Minibinder mutations at a strand surface of a DUF995 protein

A lysine, with a long hydrocarbon stem and a charged tip, stands beside a patch of valine, threonine and cysteine on the strands of the target, a DUF995 domain-containing protein from Alphaproteobacteria. The binder is a 64-residue minibinder with two helices joined by a loop. All structures here are computed, and whether binding rises or falls is a prediction that no experiment has checked.

Target sequence: MTRIRGISAFAFTFLALTLNNSAFANNSDSGFNQMLGDDLKAVFNKTMMIGEYRAYRDETKTNNYTEFHYEDGSTDYKEGAQSERGVWTIVGPDKICYKYPESKFYKETYCFFVYESEGCFYKYSLQVMGLRGPLNYDYWSSRAVRKGSGKSCAAPVS

Starting binder: MRKFKNEEEREEEMKEFLESFERDLKVLEELAKTSPNKEVLIEMAEDFKKDMEEEYDEYFLRYF

The predicted pose of the binder on its target:
């Protein structure tokens, strides 16, 4: 239902923050590393991701989710009381894409660029990406850790 | 918001965008040929094409 509208509203709220030119900082200087190709696939394949959306979601009463990625390209997605069977794939060198063909709530195809920082994996939608990386690294849609890694997605502490 | 320094930069970024788009569509189409999830991947490719065409129009054509 609200798959893209909350992100759009947050994007407008963050327009004042876009005056901060740190969005164009060098990826290595930011501590964010883009996941590409086989490395991107390996991060997700046969892995349960324990994640959170940037904002609380009214329809599920949470911002937390899990998604297990099977080698055959299927997923088990859970968010609050919602459970969905999905399909995932790597598109090109730089995108992970999802579709939930039987979902009454998640009707679109959802594609993300993925950046890693200290064991946390940040997903950025196409709308917040420039050709050289995220317009602002704070504009992530969701972030997640691999189950069993012992990592958390707390804001980076320098 | 993306800013273009000049027309040459805009044209280069348009070209890179279109090449990436065409490459990514071919990846999805090839995956669909052999995947146990082929019907879903075909729908994904159709959605991807629509979304990328909208982004191209919004980002490059409207702000030129």
């Amino acid at each position: 239902m609200t798959r893209i509208r909350g992100i759009s509203a947050f994007a407008f709220t963050f327009l004042a923050l876009t005056l901060n030119n740190s969005a164009f900082a060098n990826n290595s200087d930011s501590g964010f590393n883009q996941m590409l190709g086989d490395d991107l696939k390996a991060v997700f394949n046969k892995t349960m991701m324990i994640g959170e959306y940037r904002a609380y979601r009214d329809e599920t009463k949470t911002n937390n989710y899990t998604e297990f990625h099977y080698e055959d390209g299927s997923t088990d997605y859970k968010e609050g009381a919602q459970s969905e069977r999905g399909v995932w794939t790597i598109v090109g060198p730089d995108k992970i894409c999802y579709k939930y063909p039987e979902s009454k709530f998640y009707k679109e195809t959802y594609c993300f660029f993925v950046y890693e920082s200290e064991g946390c994996f940040y997903k950025y939608s196409l709308q917040v990406m420039g050709l050289r990386g995220p317009l602002n690294y704070d504009y992530w849609s969701s972030r997640a850790v691999r189950k069993g890694s012992g990592k958390s997605c707390a804001a980076p502490v320098s | 918001m993306r800013k273009f320094k000049n027309e040459e930069e805009r044209e280069e970024e348009m070209k890179e965008f279109l090449e990436s788009f065409e490459r990514d569509l071919k990846v999805l189409e090839e995956l669909a040929k052999t995947s146990p999830n082929k019907e879903v991947l075909i729908e994904m490719a159709e959605d991807f094409k629509k979304d990328m065409e909208e982004e191209y129009d919004e980002y490059f054509l409207r702000y030129f």

The lysine is target K99. At the start, binder helix 2 lies over it and nearby T89, C97 and T109, helix 1 crosses target V91 and K95, and the connecting loop reaches target D72. Each round mutates the parent sequence, the best design so far, and is compared with it. Mutations are always in the binder, and when several come together they share the outcome.

Round 1 tests R2I/R23K/N37L, and the modelled interface deteriorates. In the binder's loop, L37 rests on target G73 and V87 but cannot make the hydrogen bond that N37 gives to the target's D72 backbone. On helix 1, K23 loses the arginine's contact with target P93. Although I2 finds target F12, the binder shifts and its M52 leaves target L126. The parent sequence stays.

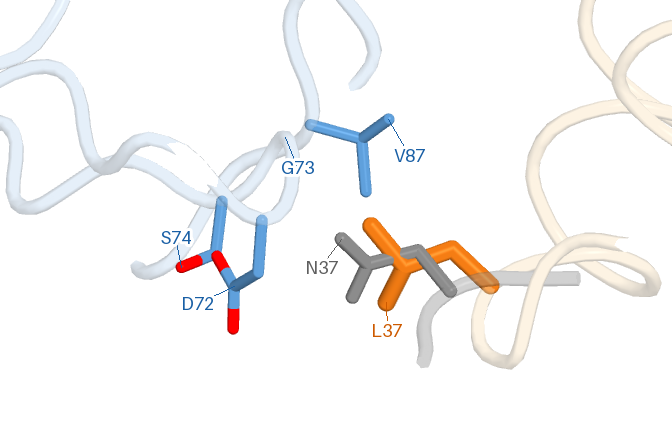
N37L near target D72, G73, S74 and V87, with the old side chain gray, the new one orange and target residues blue. Only one of the repeated predictions is pictured each time, with dashes for its possible hydrogen bonds; the text follows the consensus of the predictions, so the two can differ.

With L31V/L41I/E43F in round 2, the modelled interface deteriorates sharply, and no reliable pose emerges. In the parent sequence, binder L31 grazes target T89 and I90, L41 lies against T89, and E43 lies along target K99. Beta-branched residues suit helices less well than leucine, and phenylalanine removes a negative charge beside the lysine, so either could contribute. None is kept.

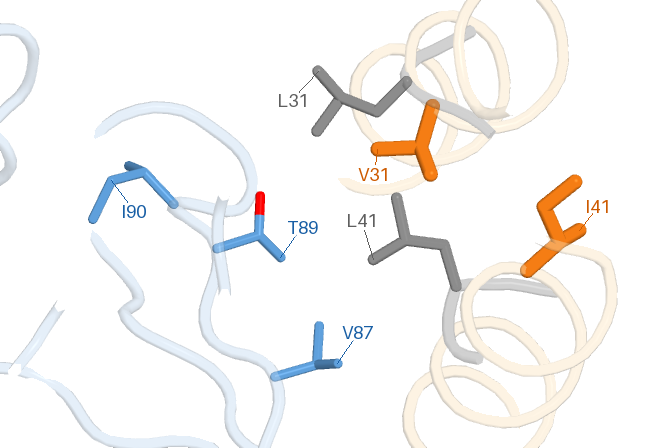
L31V and L41I overlaid on the parent pose, near target V87, T89 and I90.

Round 3 brings E13Q/P36K/F48A/E55R and a large deterioration of the modelled interface. Binder Q13 still touches target L131, and K36 gains a salt bridge to target D72. On helix 2, however, A48 loses the phenylalanine's contact with target K95, and R55 moves from target L126 to F113. The shifted pose also costs binder N37 its hydrogen bond. These losses seem to outweigh the new salt bridge, and the set is dropped.

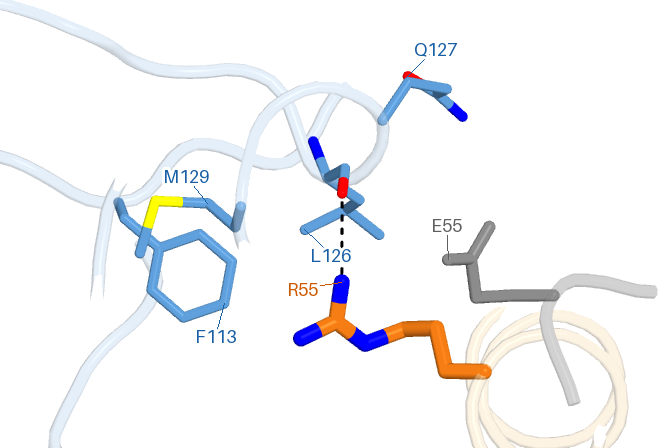
E55R with target F113, L126, Q127 and M129.

R2Y/L31I/D47N follows in round 4. The modelled interface deteriorates badly, leaving no trustworthy placement, and the parent sequence stands. Binder R2 and L31 make only glancing contacts in the parent, whereas D47 on helix 2 forms a salt bridge with target K99 and hydrogen bonds with T109. Asparagine has a similar shape without the charge, which makes it a plausible cause.

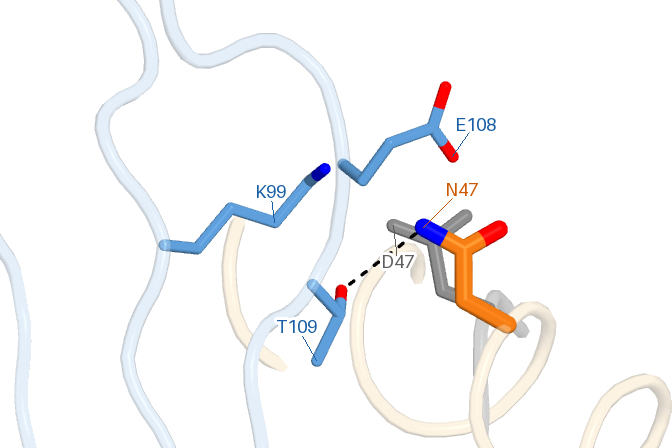
D47N beside target K99, E108 and T109.

In round 5, M1L/R23F/M44I/E55M makes the modelled interface deteriorate so far that the pose is uncertain. Binder M44 normally spreads from helix 2 across target T89, C97, Y98, K99 and T109, and a shorter, branched isoleucine may not follow that surface. The mutations at 23 and 55 also alter residues that touch target P93 and L126, while M1 is peripheral. All are discarded.

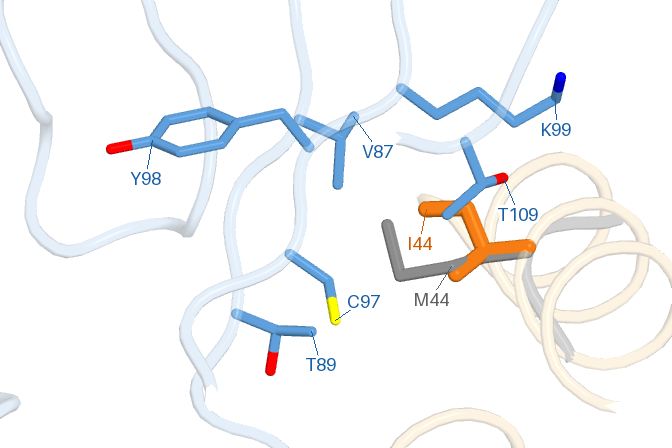
M44I overlaid on the parent pose, with target V87, T89, C97, Y98, K99 and T109.

Round 6 tries E16K/D24R/E43Q, and the modelled interface deteriorates severely, with no dependable pose. Each mutation removes a binder acid near a basic target residue: E16 pairs with R132, D24 pairs with K95, and E43 lies against K99. Placing positive charges at 16 and 24 probably turns attraction into repulsion. The parent sequence is unchanged.

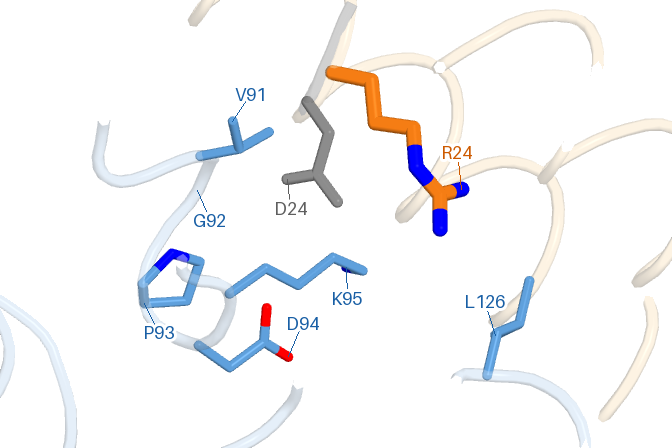
D24R overlaid on the parent pose, near target V91, G92, P93, D94, K95 and L126.

Round 7 introduces E16I/E30D/L31A/N37Y, and the modelled interface improves. Binder Y37 lays its ring across target D72, G73, S74 and V87 and hydrogen bonds to D72, covering more surface than asparagine while keeping a polar link. On helix 1, I16 trades the salt bridge with target R132 for a nonpolar contact with L131. Binder D30 makes no lasting contact and A31 only brushes target T89, so positions 37 and 16 are the likelier contributors. This variant becomes the parent sequence.

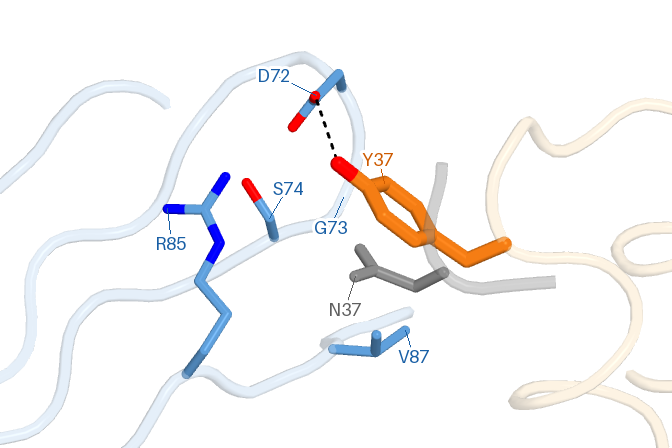
N37Y with target D72, G73, S74, R85 and V87.

Under E43D/D47Y/D51H in round 8, the modelled interface deteriorates greatly. Binder Y47 still rests on target T109 but lacks the aspartate's hydrogen bonds and its salt bridge to target K99. Binder D43 takes up a salt bridge with that lysine, H51 has no stable partner, and the pose moves. An acid one helical turn away apparently does not replace D47, and the set is rejected.

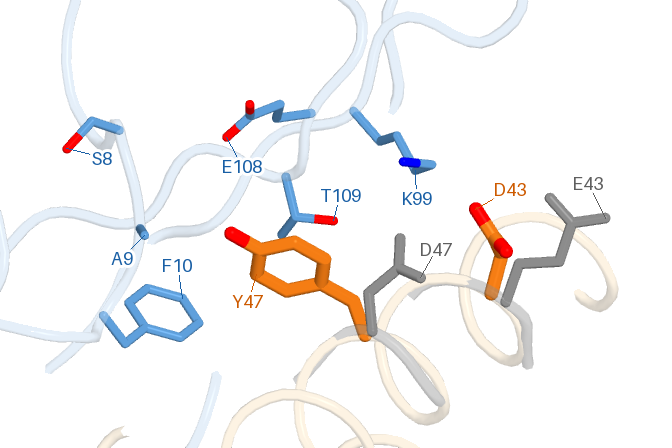
D47Y and E43D near target S8, A9, F10, K99, E108 and T109, with the parent binder overlaid on the new pose.

Round 9 is R2F/D24N, for which the modelled interface again deteriorates steeply. Binder N24 stays against target V91 and removes a like-charge pairing with D94, but gives up the salt bridge to K95. Binder F2 reaches target F12, and the displaced binder loses the contacts of E13 with target L131 and F48 with target C111. The attraction to K95 may matter more than the repulsion from D94. Neither mutation is retained.

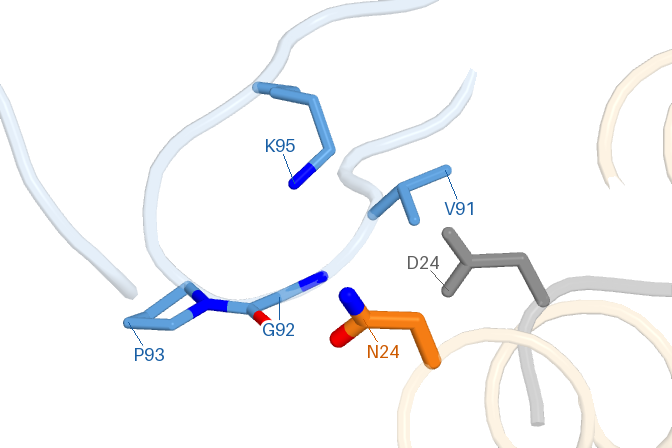
D24N beside target V91, G92, P93 and K95.

R2K/E9N/E12N, in round 10, causes the modelled interface to deteriorate. These positions near the binder's N terminus have no persistent target contact before or after, yet the pose shifts and binder F48 leaves target C111. Their contacts do not explain the result, though asparagine is a poorer helix former than glutamate. The parent sequence remains.

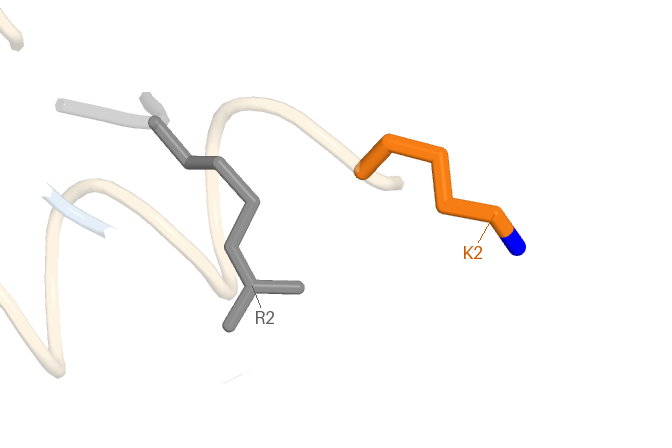
R2K, with the parent binder overlaid on the new pose and no target residue close enough to draw.

Round 11 combines R2S/K5F/A31L/E43K, and the modelled interface deteriorates. Binder S2 and F5 stay clear of the target, and L31 only skims target T89 and I90. Binder K43 lies along target K99 as the glutamate does, but with a matching charge, which may account for the altered pose. These mutations are set aside.

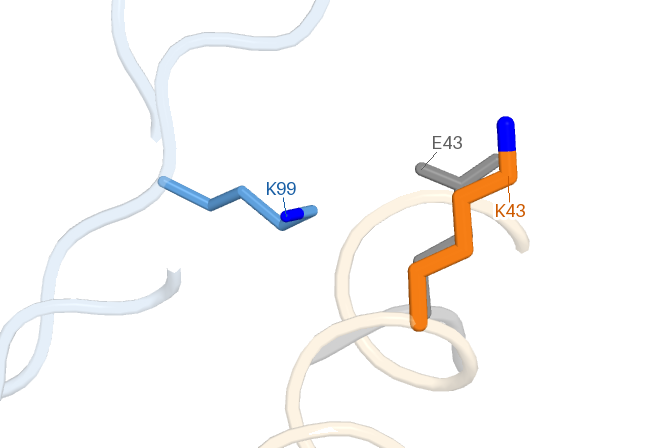
E43K next to target K99.

With E19K/E55L in round 12, the modelled interface improves. On helix 2, L55 settles against target L126, which the glutamate hardly reaches in the parent sequence. As the binder moves, its Y59 gains a hydrogen bond to the target's Q127 backbone. Binder K19 has no regular partner, so the meeting of leucines is the more likely explanation. Both mutations enter the parent sequence.

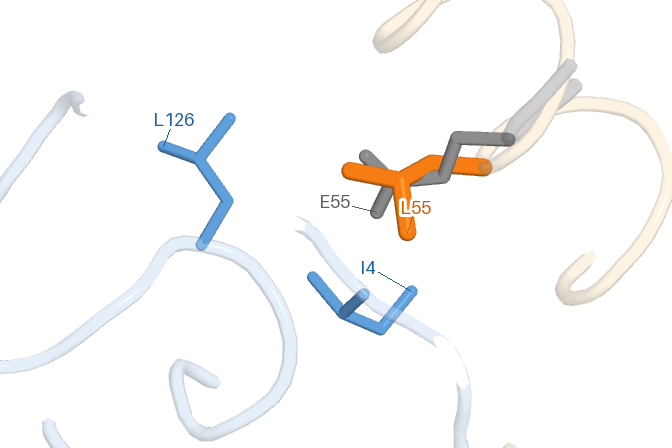
E55L with target I4 and L126.

Round 13 tests K15E/D51E, and the modelled interface is essentially unchanged. Binder position 15 stays out of contact. The longer E51 exchanges a faint touch on target T109 for contact with L126 in a shifted pose, perhaps gaining little because an acid is a poor match for leucine. The parent sequence is kept.

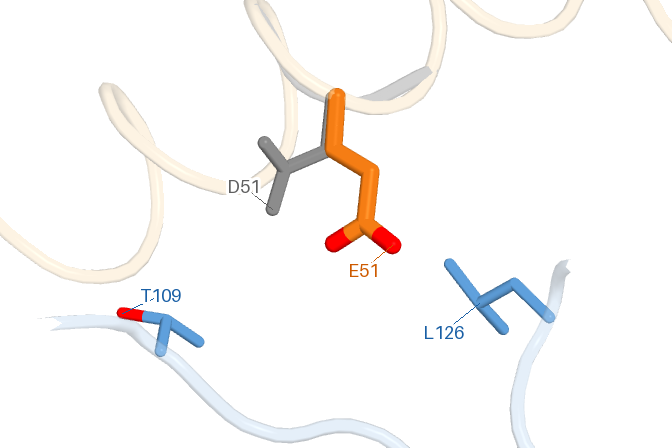
D51E near target T109 and L126, with the parent binder overlaid on the new pose.

V40A/M44A/F48M comes in round 14, and the modelled interface deteriorates heavily. Along helix 2, A40 keeps target V87 but loses K99 and P101, and A44 retains only T109 from the methionine's broad footprint. Binder M48 merely grazes the target where phenylalanine presses on K95 and C111. The pose slips, pulling binder R23 off target P93 and E43 off K99. This face appears to need its bulk, and nothing is carried forward.

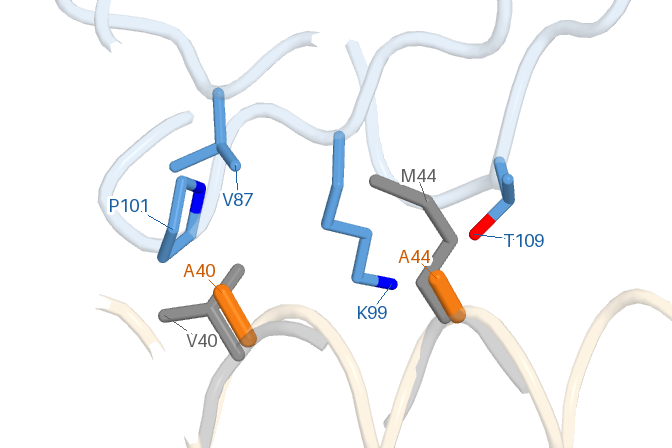
M44A and V40A near target V87, K99, P101 and T109, with the parent binder overlaid on the new pose.

Round 15 makes S20N/V27S/V40T, and the modelled interface improves. On helix 1, S27 keeps the valine's contact with target V91 and adds a hydrogen bond to the G92 backbone. Binder T40, shaped like valine, preserves contact with target V87, K99 and P101, while position 20 has no lasting partner. The pose adjusts, and the gain may come from adding polarity without losing packing. The parent sequence takes all three.

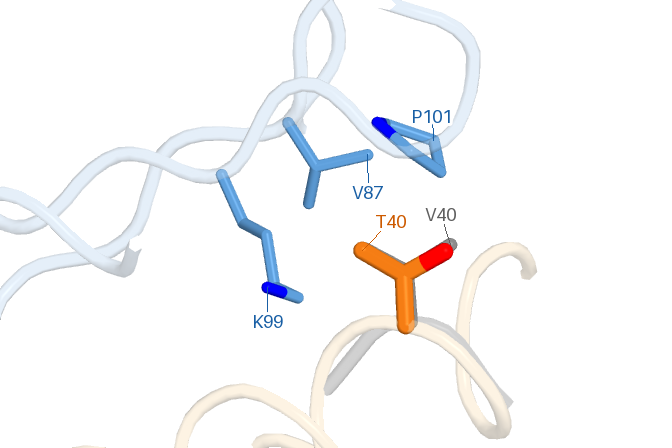
V40T against target V87, K99 and P101.

For I16V/Y37D/L55F in round 16, the modelled interface deteriorates drastically and yields no credible pose. Aspartate removes the binder's ring at 37 and puts a negative charge near target D72. Valine shortens the side chain that meets target L131, and phenylalanine may be too bulky where L55 fits against target L126 and Q127. The parent sequence holds.

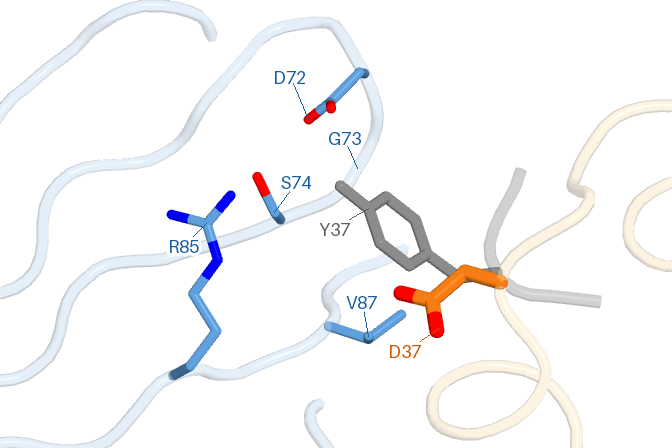
Y37D overlaid on the parent pose, with target D72, G73, S74, R85 and V87.

Round 17 applies E13L/N20T/P36K/Y37N. The modelled interface deteriorates by a wide margin, the placement is unreliable, and the set is dropped. The binder loses its tyrosine over target D72 to V87 and the proline that stiffens the loop, and its contact with target L131 changes at position 13. Since the starting binder docks with N37, that reversion may not be the whole cause.

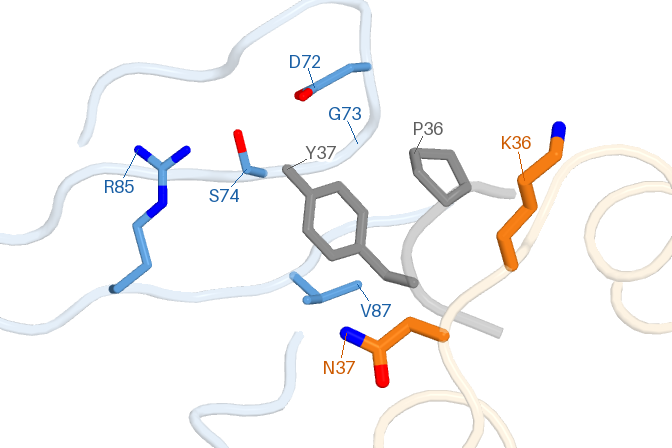
Y37N and P36K overlaid on the parent pose, near target D72, G73, S74, R85 and V87.

The best design is the round 15 variant, carrying E16I/E19K/S20N/V27S/E30D/L31A/N37Y/V40T/E55L. Its modelled interface is confidently predicted and greatly improved over the start.

Final binder: MRKFKNEEEREEEMKIFLKNFERDLKSLEDAAKTSPYKETLIEMAEDFKKDMEELYDEYFLRYF

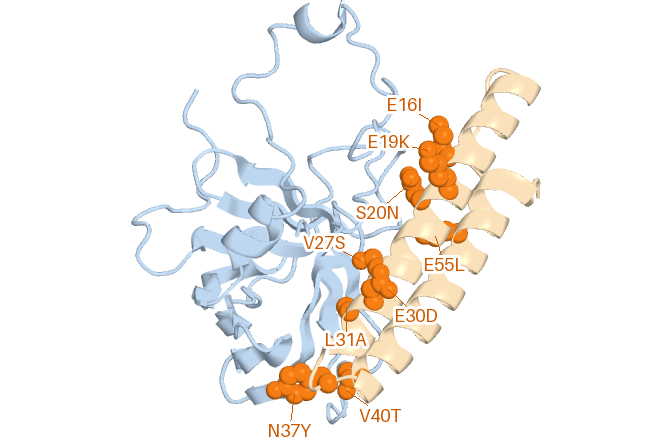
The final complex, with the target pale blue, the binder pale orange and side chains that differ from the start as orange spheres.

The predictions favor a well-filled helix 2 face, with a valine-sized threonine at binder position 40, a flexible methionine at 44 over target T89 and C97, and an aromatic ring at 48 against target K95 and C111. They also favor acids facing the target's lysines: binder D47 and E43 at K99, and D24 at K95. Binder R23 is worth keeping too, as it touches target P93 and pairs with D94 in the final model.

Around that core, the models prefer tyrosine at binder position 37 for target D72 and V87, serine at 27 for the target's G92 backbone, and aliphatic side chains at 16 and 55 for target L131 and L126. They argue against neutralizing or reversing the acids beside the lysines, shrinking the helix 2 core, placing an acid at 37, or counting on a new peripheral contact to offset a central loss. Because every mutation is tested alongside others, each single-position preference is an inference.